Maturing a Nanobody Against a Bacterial Nicotinamidase, One Edit at a Time

The site considered here sets a mixed chemical problem. Most of it is loop, with one short stretch of helix beside it. One loop carries neighboring glycines, which have no side chains to grip and offer mainly their backbone. Close by are greasy side chains (leucine, tryptophan, methionine, valine), a tyrosine, and several acidic residues. A binder has to satisfy the polar groups and cover the greasy ones without crowding either.

The target is nicotinamidase from Bacteroidales, an enzyme that converts nicotinamide to nicotinic acid. The binder is a nanobody, numbered sequentially along its chain rather than by an antibody scheme. Structures and outcomes alike were computed, not measured: each edit was judged by how favorable the modelled interface looked.

Target sequence: MRRMLLIVDPQYDFITGSLAVAGAEEAMNSLANYITESDGKYEVKVLTADSHPANHMSFVENGGLWNAHCIEGTPGAAIWQPVMRALISTQGDTILLKKGTDTATEEYSIFKNSDAAVRIKEIIRRHGIDIIDLCGIAGDVCVLDTLNDGRRLFGDGMFNVLADYSPSIDGGAPLQSAINSLQEKGR

Starting nanobody: QVQLVESGGGLVQAGGSLRLSCAASESLLILDTVGWFRQAPGPEREFVATIYISIGLAYYRNSVKGRFTISRDNAKNTVYLQMNNMKPEDTAVYYCAASNRGLTRSDERYDYWGQGTQVTVSS

The two are predicted to dock like this:
């Protein structure tokens, strides 16, 4: 079984910064421990990151819903250090894919970014990936949107959600429903 | 290329309820966001509510929070606006709109618009 780890947006602004998600610091520290303990399990480890221009459409001042966050070149956009250290100290290449770089477009799911989607398809093909372990921030927003897109592109059998490492902004019930749906169809 | 058709508008007494429907000509799953805007005589068109289709994340104008609920039924390609405890200031033409540019309150980022349905709340 050849596995990819896909970690959504493990960034400072979602953990301790302008859009901190309840429980995210504890969950991302636990994820870092999991990565270290799971050394050798993953053929490839992929991160996604919001990387917004300063005037991005998603910000409240520009008609969006969110406080300004993950602005390119700022500390808030950086990957959470314990997670990054765990990734560089373990086997398998680490690949970072940015999203949300166009001022006029919101991309919760990495698959909404056409260049990134092409890269992920190629990674899957080249490494013969059978399973994608998916986690990150927020479980009921960007993780869920990524799961929904990924299921459409690759089928339900491709995805396994690491719910313990997927903290949610509103309790996570929609993510749990999607997980349950995968298990029902996989039967 | 997506057509949106509103229905369910009409007269209602203050304190009453009304449900608007927005039927899409295509699967909702090809859309990021569907929202409701309204326009009363004189004032500019204002945001009411919006929903990100894929994950069901909803957002509301402050004056309607707790009274209005936006929802979607992907099987029927329909988005609903349930309006409870209605007030005379809710009187307006209500428009359904859709966007593929993400979740937004800004009407200029919505690319597809319905023709509108009149809602009148009598006091």
């Amino acid at each position: 079984m050849r596995r990819m780890l896909l970690i959504v947006d493990p960034q400072y602004d979602f953990i301790t910064g302008s859009l901190a998600v309840a429980g995210a610091e504890e969950a991302m520290n636990s994820l870092a421990n999991y990565i270290t303990e799971s050394d050798g399990k993953y053929e490839v480890k992929v991160l996604t990151a919001d990387s917004h221009p300063a005037n991005h459409m998603s910000f409240v001042e520009n008609g969006g819903l969110w406080n300004a966050h993950c602005i390119e070149g700022t500390p808030g956009a950086a990957i959470w250090q314990p997670v990054m250290r765990a990734l560089i100290s373990t086997q398998g290449d680490t690949i970072l894919l940015k999203k949300g770089t166009d001022t006029a477009t919101e991309e919760y799911s990495i698959f909404k970014n056409s260049d990134a989607a092409v890269r992920i398809k190629e990674i899957i093909r080249r490494h013969g990936i059978d399973i994608i372990d998916l986690c990150g921030i927020a479980g009921d927003v960007c993780v869920l949107d990524t799961l929904n897109d990924g299921r459409r592109l690759f089928g339900d059998g491709m995805f396994n959600v690491l719910a313990d490492y997927s903290p949610s902004i509103d309790g996570g019930a929609p993510l749990q429903s999607a997980i349950n749906s995968l298990q029902e169809k996989g039967r | 290329q997506v057509q949106l058709v509103e229905s369910g508008g009409g007269l209602v007494q203050a304190g009453g309820s009304l449900r608007l429907s927005c039927a899409a000509s295509e699967s909702l799953l090809i859309l990021d966001t569907v929202g409701w805007f309204r326009q009363a005589p004189g004032p500019e068109r204002e945001f009411v509510a919006t929903i990100y289709i894929s994950i069901g994340l909803a957002y509301y104008r402050n004056s309607v929070k707790g009274r209005f609920t936006i929802s979607r039924d992907n099987a029927k390609n329909t988005v609903y606006l349930q309006m409870n405890n209605m007030k005379p200031e809710d009187t307006a033409v209500y428009y359904c709109a859709a966007s593929n540019r993400g979740l937004t309150r800004s009407d200029e980022r919505y690319d597809y618009w319905g023709q509108g349905t009149q809602v009148t709340v009598s006091s």

In the starting model, two binder loops do most of the work. In CDR2, Tyr52, Ser54 and Ile55 face the target's Tyr108 and its helix around Asp145, while Leu57 and Tyr59 reach Trp66 and Leu65. In CDR3, residues 101 to 109 run along the target's loops from Met57 to Leu65 and near Glu106. Each trial changed the template, meaning the best design so far, and an edit was kept only if predicted affinity rose.

Trial 1 tested R109Y, near the end of CDR3. Predicted affinity was lower, and the template stayed unchanged. The binder's Arg109 had lain against the target's Met57, whereas the model could not place Tyr109 reliably. A likely reason is that a rigid aromatic ring is a poor substitute for a long, flexible, charged chain here.

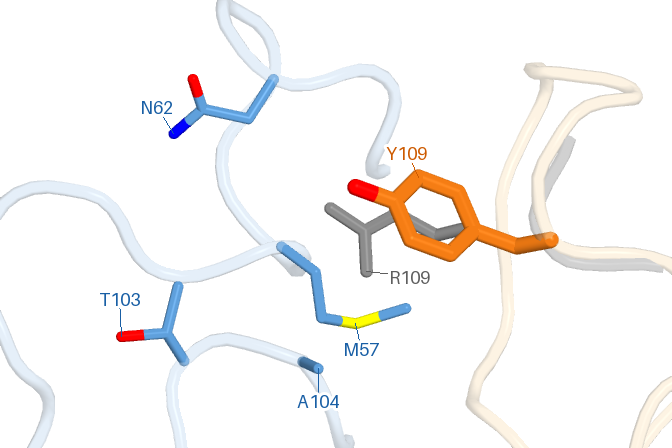
R109Y, with the old side chain in gray, the new one in orange and the target's Met57, Asn62, Thr103 and Ala104 in blue; the variant is laid onto the earlier pose. Dashes in these pictures mark polar contacts in a single prediction; the description keeps to bonds found in a majority of the models.

In trial 2 the edit was S54T, in CDR2. Predicted affinity was essentially unchanged, so the template was kept. Ser54 had hydrogen-bonded to the target's Asp145 and Asn148 through its side chain, and to Asn148 through its backbone as well. With Thr54 the nanobody settled in a different pose, where this residue rested on the target's Gly73 instead. The contacts do not show why two such different arrangements came out level.

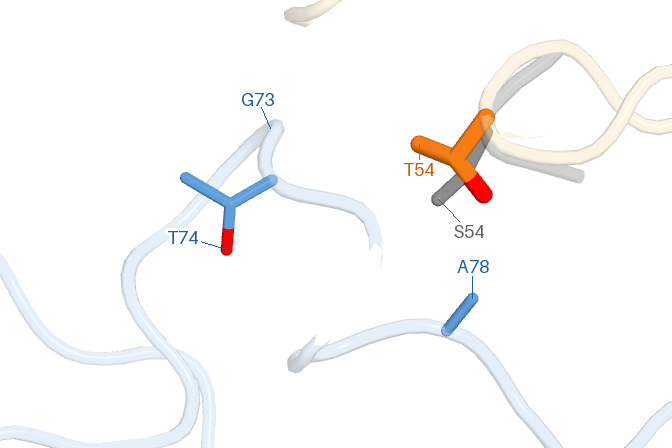
S54T, with the old binder laid onto the new pose, beside the target's Gly73, Thr74 and Ala78.

Trial 3 moved to CDR3 with T104K. Predicted affinity was lower, and Lys104 was not carried forward. The side chain of Thr104 had hydrogen-bonded to the backbone of the target's Gly63. The position of Lys104 could not be modelled with confidence, so its contacts are unknown. Lysine can also hydrogen-bond, which suggests that its greater length was the difficulty.

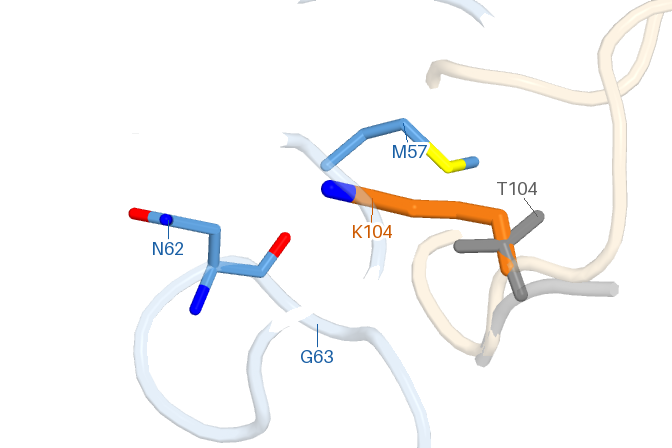
T104K, with the variant laid onto the earlier pose, near the target's Met57, Asn62 and Gly63.

The same position was edited in trial 4, this time as T104Y. Again predicted affinity was lower and the threonine stayed. Tyrosine keeps a hydroxyl group but places it on a large ring, and the model gave no dependable placement for it. Taken with the lysine result, this hints that the spot facing Gly63 suits a small polar side chain.

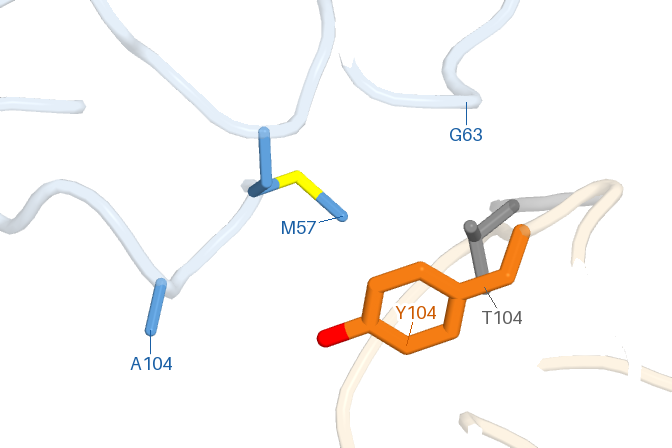
T104Y, near the target's Met57, Gly63 and Ala104.

Trial 5 replaced a glycine with an acid, G102D, and predicted affinity was lower. The template was left alone. The binder's Gly102 had made only slight contact with the target's Glu106. Asp102 would bring a negative charge close to that negatively charged residue, so repulsion is a reasonable inference, although the uncertain pose means it cannot be seen directly.

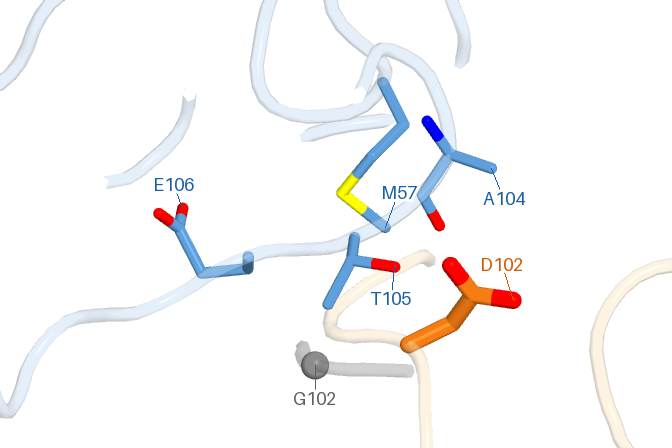
G102D, with the variant laid onto the earlier pose, near the target's Met57, Ala104, Thr105 and Glu106.

For trial 6 the edit was I55Y, in the middle of CDR2. It left predicted affinity lower, and Ile55 remained. That isoleucine had nestled among the target's Tyr108, Val141, Leu144 and Asp145, a largely greasy setting. Tyrosine is bulkier and carries a polar hydroxyl, and either feature could explain why no trustworthy placement emerged.

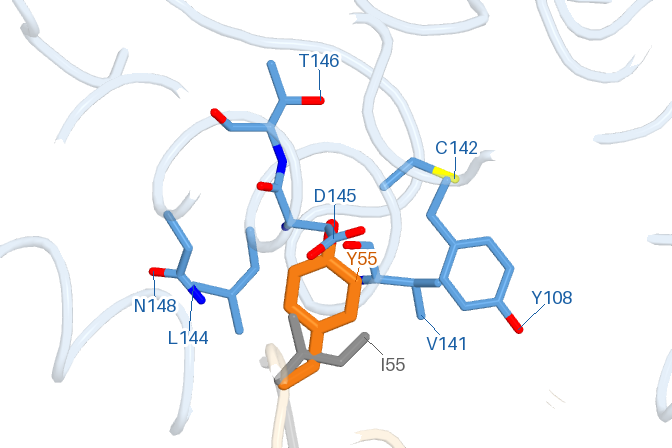
I55Y, with the variant laid onto the earlier pose, among the target's Tyr108, Val141, Cys142, Leu144, Asp145, Thr146 and Asn148.

Trial 7 went the other way in size at that position, with I55T. Predicted affinity was lower here too, and the edit was dropped. Threonine is branched like isoleucine but smaller, with a hydroxyl in place of some of the hydrocarbon. It probably offers less greasy surface to Val141 and Leu144 of the target, though its modelled position was uncertain.

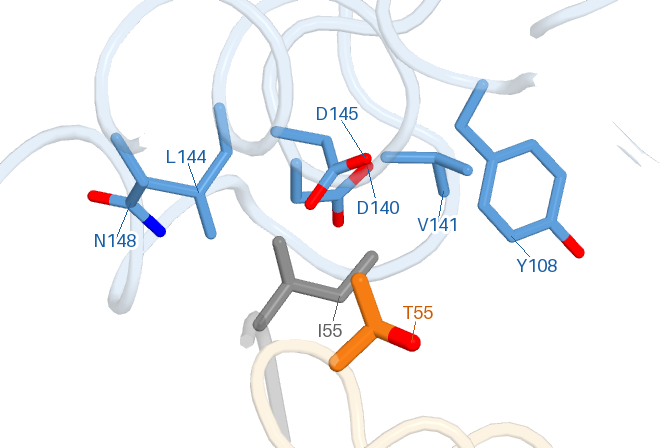
I55T, among the target's Tyr108, Asp140, Val141, Leu144, Asp145 and Asn148.

Trial 8 enlarged a greasy CDR3 residue through L103W. Predicted affinity was lower, so Leu103 was retained. The leucine had sat against the target's Leu65. Tryptophan is also greasy but far larger, and its position was not resolved with confidence; the likeliest reading is that the space beside Leu65 is too tight for it.

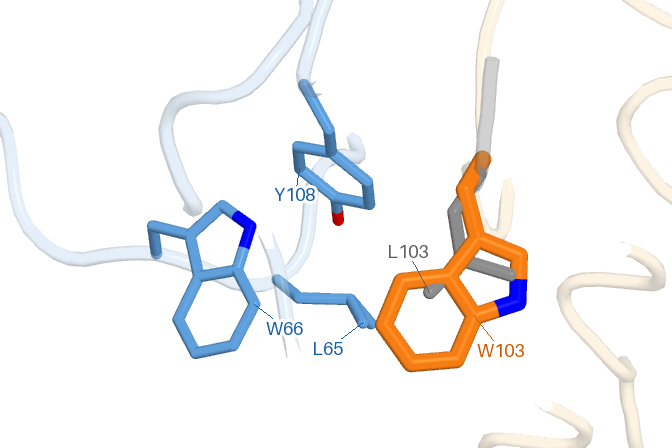
L103W, with the variant laid onto the earlier pose, near the target's Leu65, Trp66 and Tyr108.

In trial 9, S106L exchanged a small polar CDR3 residue for a greasy one. Predicted affinity was much higher, and the template now carried Leu106. Ser106 had only grazed the target's Asn62 and Gly63, while Leu106 lay firmly against Gly63. The binder's Leu57 also gained contact with the target's Leu65, although Arg105 lost its hydrogen bond to the backbone of Gly64. The added greasy contact presumably outweighed that loss.

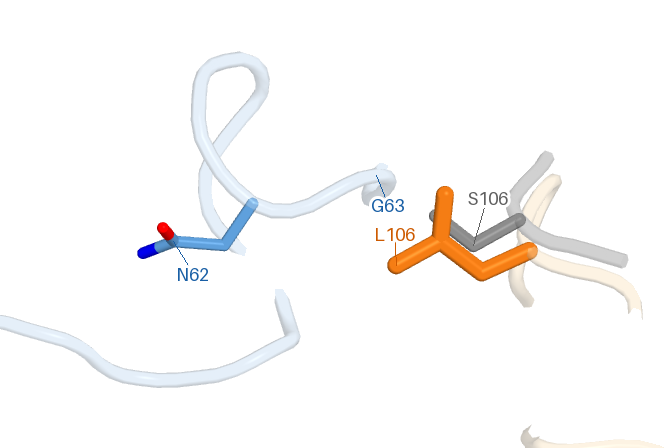
S106L, beside the target's Asn62 and Gly63.

Trial 10 returned to position 109 with R109S, and predicted affinity was much lower. The template kept its arginine. In this template Arg109 both lay against the target's Met57 and hydrogen-bonded through its side chain to the backbone of Asn62. Ser109 held no steady contact with the target, and contact between the binder's Thr104 and Met57 did not make up for it. Serine is probably too short to do the arginine's job.

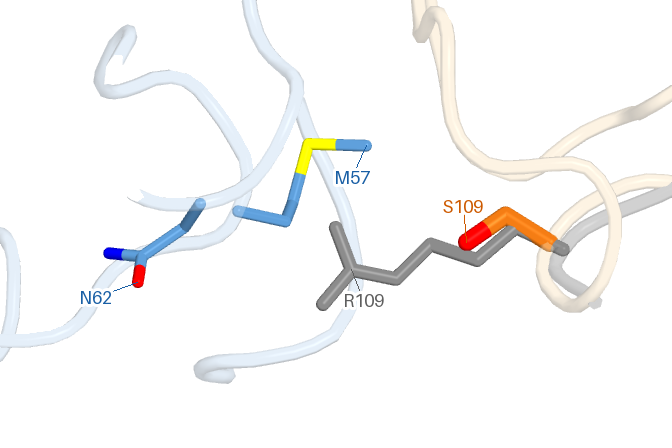
R109S, near the target's Met57 and Asn62.

Trial 11 placed an amide in the CDR2 pocket with I55Q. Predicted affinity was much lower, and the isoleucine stayed in place. Glutamine is not small, so lost bulk is an unlikely cause. Its polar end, set among Tyr108, Val141 and Leu144 of the target, is the more plausible problem, although the model was unsure where the side chain went.

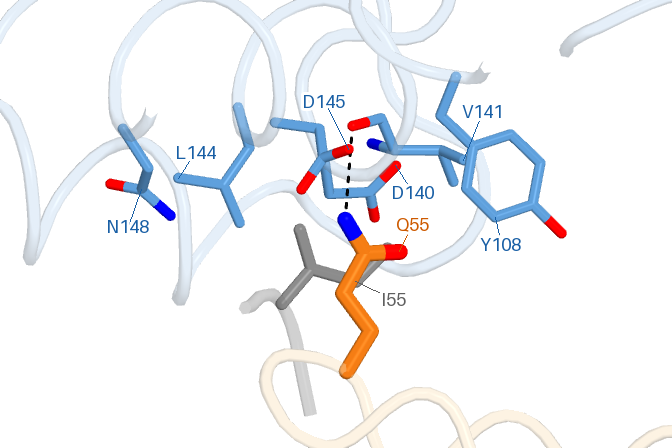
I55Q, among the target's Tyr108, Asp140, Val141, Leu144, Asp145 and Asn148.

Trial 12 edited the start of the CDR3 contact region with R101N. The result was much lower predicted affinity, and Arg101 was kept. In the template this residue met the target through a hydrogen bond between its own backbone and that of Glu106. The side chain showed no contact of its own, and Asn101 had no dependable pose, so the contacts do not explain the size of the drop.

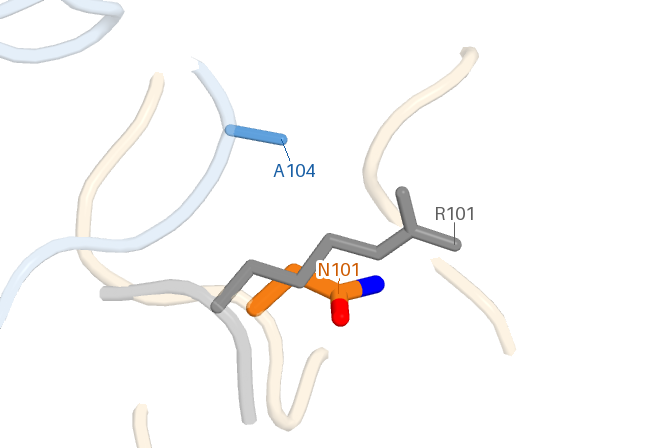
R101N, near the target's Ala104.

Trial 13 tried the shorter amide in CDR2, I55N. Predicted affinity was much lower, and the template did not change. Asparagine is both smaller and more polar than isoleucine, and it too could not be placed reliably. The simplest inference is the one that fits glutamine: an amide is poorly matched to this mostly greasy pocket on the target.

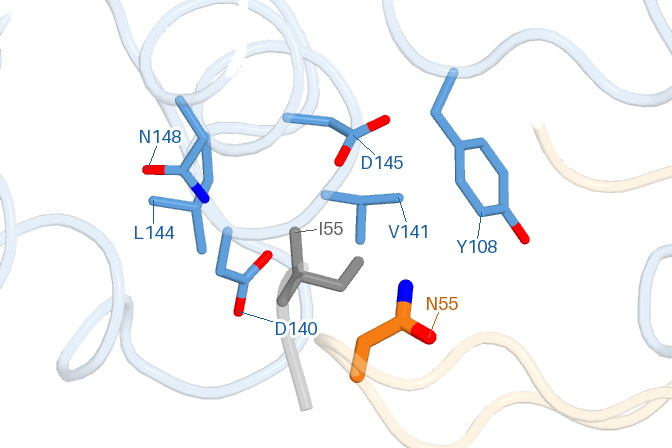
I55N, among the target's Tyr108, Asp140, Val141, Leu144, Asp145 and Asn148.

In trial 14, R105F put an aromatic ring at the center of CDR3. Predicted affinity was lower, and Arg105 stayed. Phe105 kept the backbone pairing with the target's Gly63 and rested on Gly63 and Gly64. What disappeared were the arginine side chain's hydrogen bonds to the backbone of Val60 and Gly63. A phenylalanine side chain cannot form such bonds, which probably accounts for the loss.

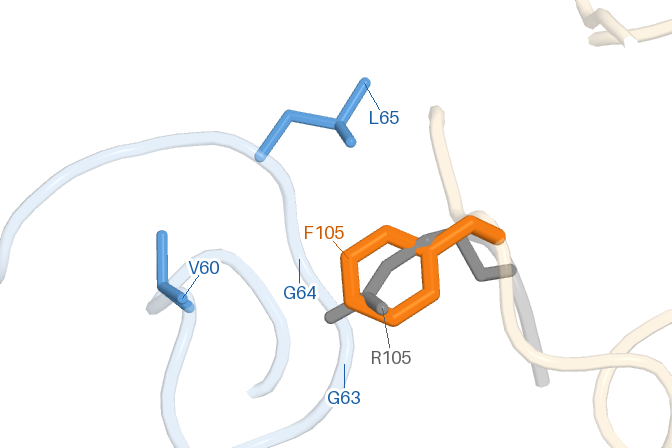
R105F, near the target's Val60, Gly63, Gly64 and Leu65.

Trial 15 introduced a charge beside the target's Leu65 with L103D. Predicted affinity was much lower, and the edit was set aside. Asp103 still touched Leu65 and even gained contact and a hydrogen bond with Tyr108, yet the backbone pairing between the binder's Arg101 and Glu106 was lost. A charged group against a greasy leucine is likely to be costly, and the new hydrogen bond evidently did not compensate.

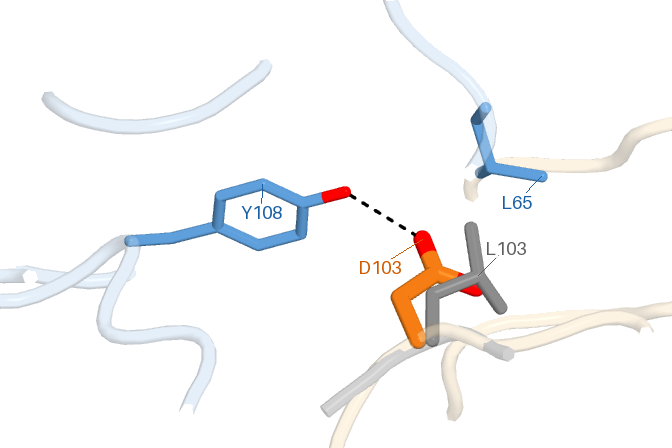
L103D, near the target's Leu65 and Tyr108.

Trial 16 trimmed the same residue to a methyl group, L103A. Predicted affinity was higher, and Ala103 joined Leu106 in the template. Ala103 still touched the target's Leu65, and Arg105 regained its hydrogen bond to the backbone of Gly64, while the binder's Leu57 lost its contact with Leu65. Alanine is small and nonpolar, so it may relieve crowding without adding a polar mismatch.

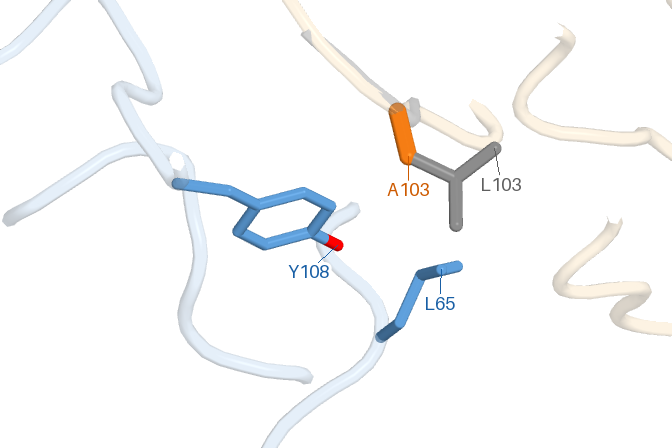
L103A, near the target's Leu65 and Tyr108.

Trial 17 returned to CDR2 with Y52N. Predicted affinity was higher, and Asn52 was carried forward with Ala103 and Leu106. On contacts alone this is surprising. Tyr52 had covered the target's Tyr108 and Asp145 and hydrogen-bonded to Asp145, whereas Asn52 made only faint contact with Tyr108. The binder's Arg109 also moved off Met57. The contacts do not explain the gain.

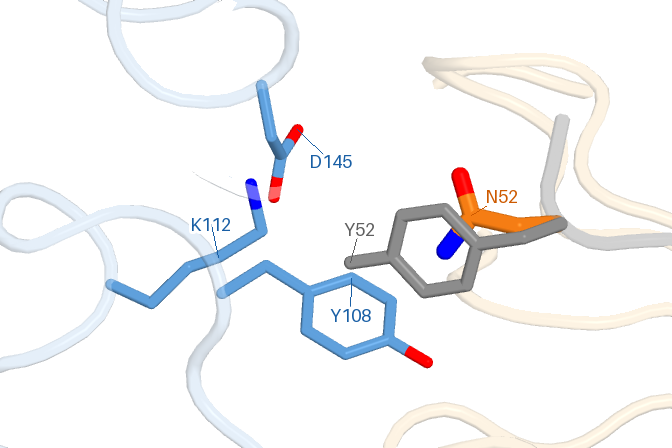
Y52N, near the target's Tyr108, Lys112 and Asp145.

Trial 18 set an aromatic residue at position 101 with R101Y. Predicted affinity was much lower, and Arg101 was retained. The backbone hydrogen bond with the target's Glu106 vanished, leaving Tyr101 with little more than a brush against Lys112. Arg105 also lost its bond to the backbone of Gly64. Losing these polar links is the probable cause.

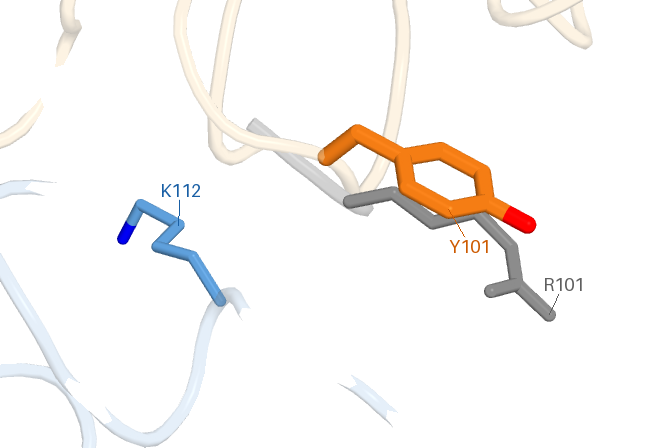
R101Y, with the old binder laid onto the new pose, near the target's Lys112.

The best design therefore combined S106L, L103A and Y52N, and its predicted affinity was much higher than that of the starting nanobody.

Final nanobody: QVQLVESGGGLVQAGGSLRLSCAASESLLILDTVGWFRQAPGPEREFVATINISIGLAYYRNSVKGRFTISRDNAKNTVYLQMNNMKPEDTAVYYCAASNRGATRLDERYDYWGQGTQVTVSS

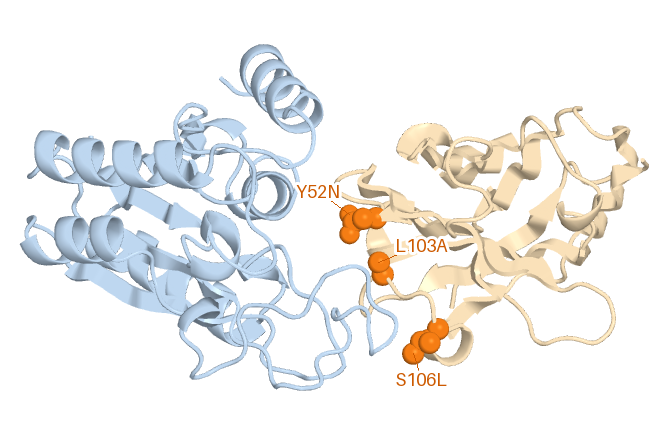
The whole final complex, with the target in pale blue, the binder in pale orange and the changed side chains, Asn52, Ala103 and Leu106, as orange spheres.

What does this target want from a binder? In CDR2, the predictions favor a greasy, branched residue at position 55, set among the target's Tyr108, Val141, Leu144 and Asp145. Tyrosine, threonine, glutamine and asparagine all did worse than isoleucine there; other purely greasy residues were not tried. Ser54 supplies hydrogen bonds to Asp145 and Asn148, but threonine scored level in another pose, so serine is not clearly required. Asparagine was favored over tyrosine at position 52, for reasons the contacts leave open. Leu57 and Tyr59 touch Trp66 and Leu65 in the final model, but neither was tested.

In CDR3, the glycine loop is best met by side chains that can reach its backbone. Arginine at 105 and a small polar threonine at 104 do this, and the replacements tried at each were predicted to be weaker. Position 106 favored leucine over serine, resting on Gly63. Position 103, against Leu65, favored something small and nonpolar: alanine did better than leucine, while tryptophan and aspartate each did worse than the leucine they replaced. Arginine was preferred at 101, where the visible link to Glu106 runs through the backbone. It was also preferred over tyrosine and serine at 109, though its contacts are absent from the final model, so its role there is less certain.

The predictions therefore advise against polar groups in the pocket around residue 55, bulk at 103 or 104, and negative charge at 102 or 103. They also show that counting contacts is not enough: L103D gained a hydrogen bond and fell, while Y52N gave one up and rose. Whether any of these nanobodies binds in reality remains unknown.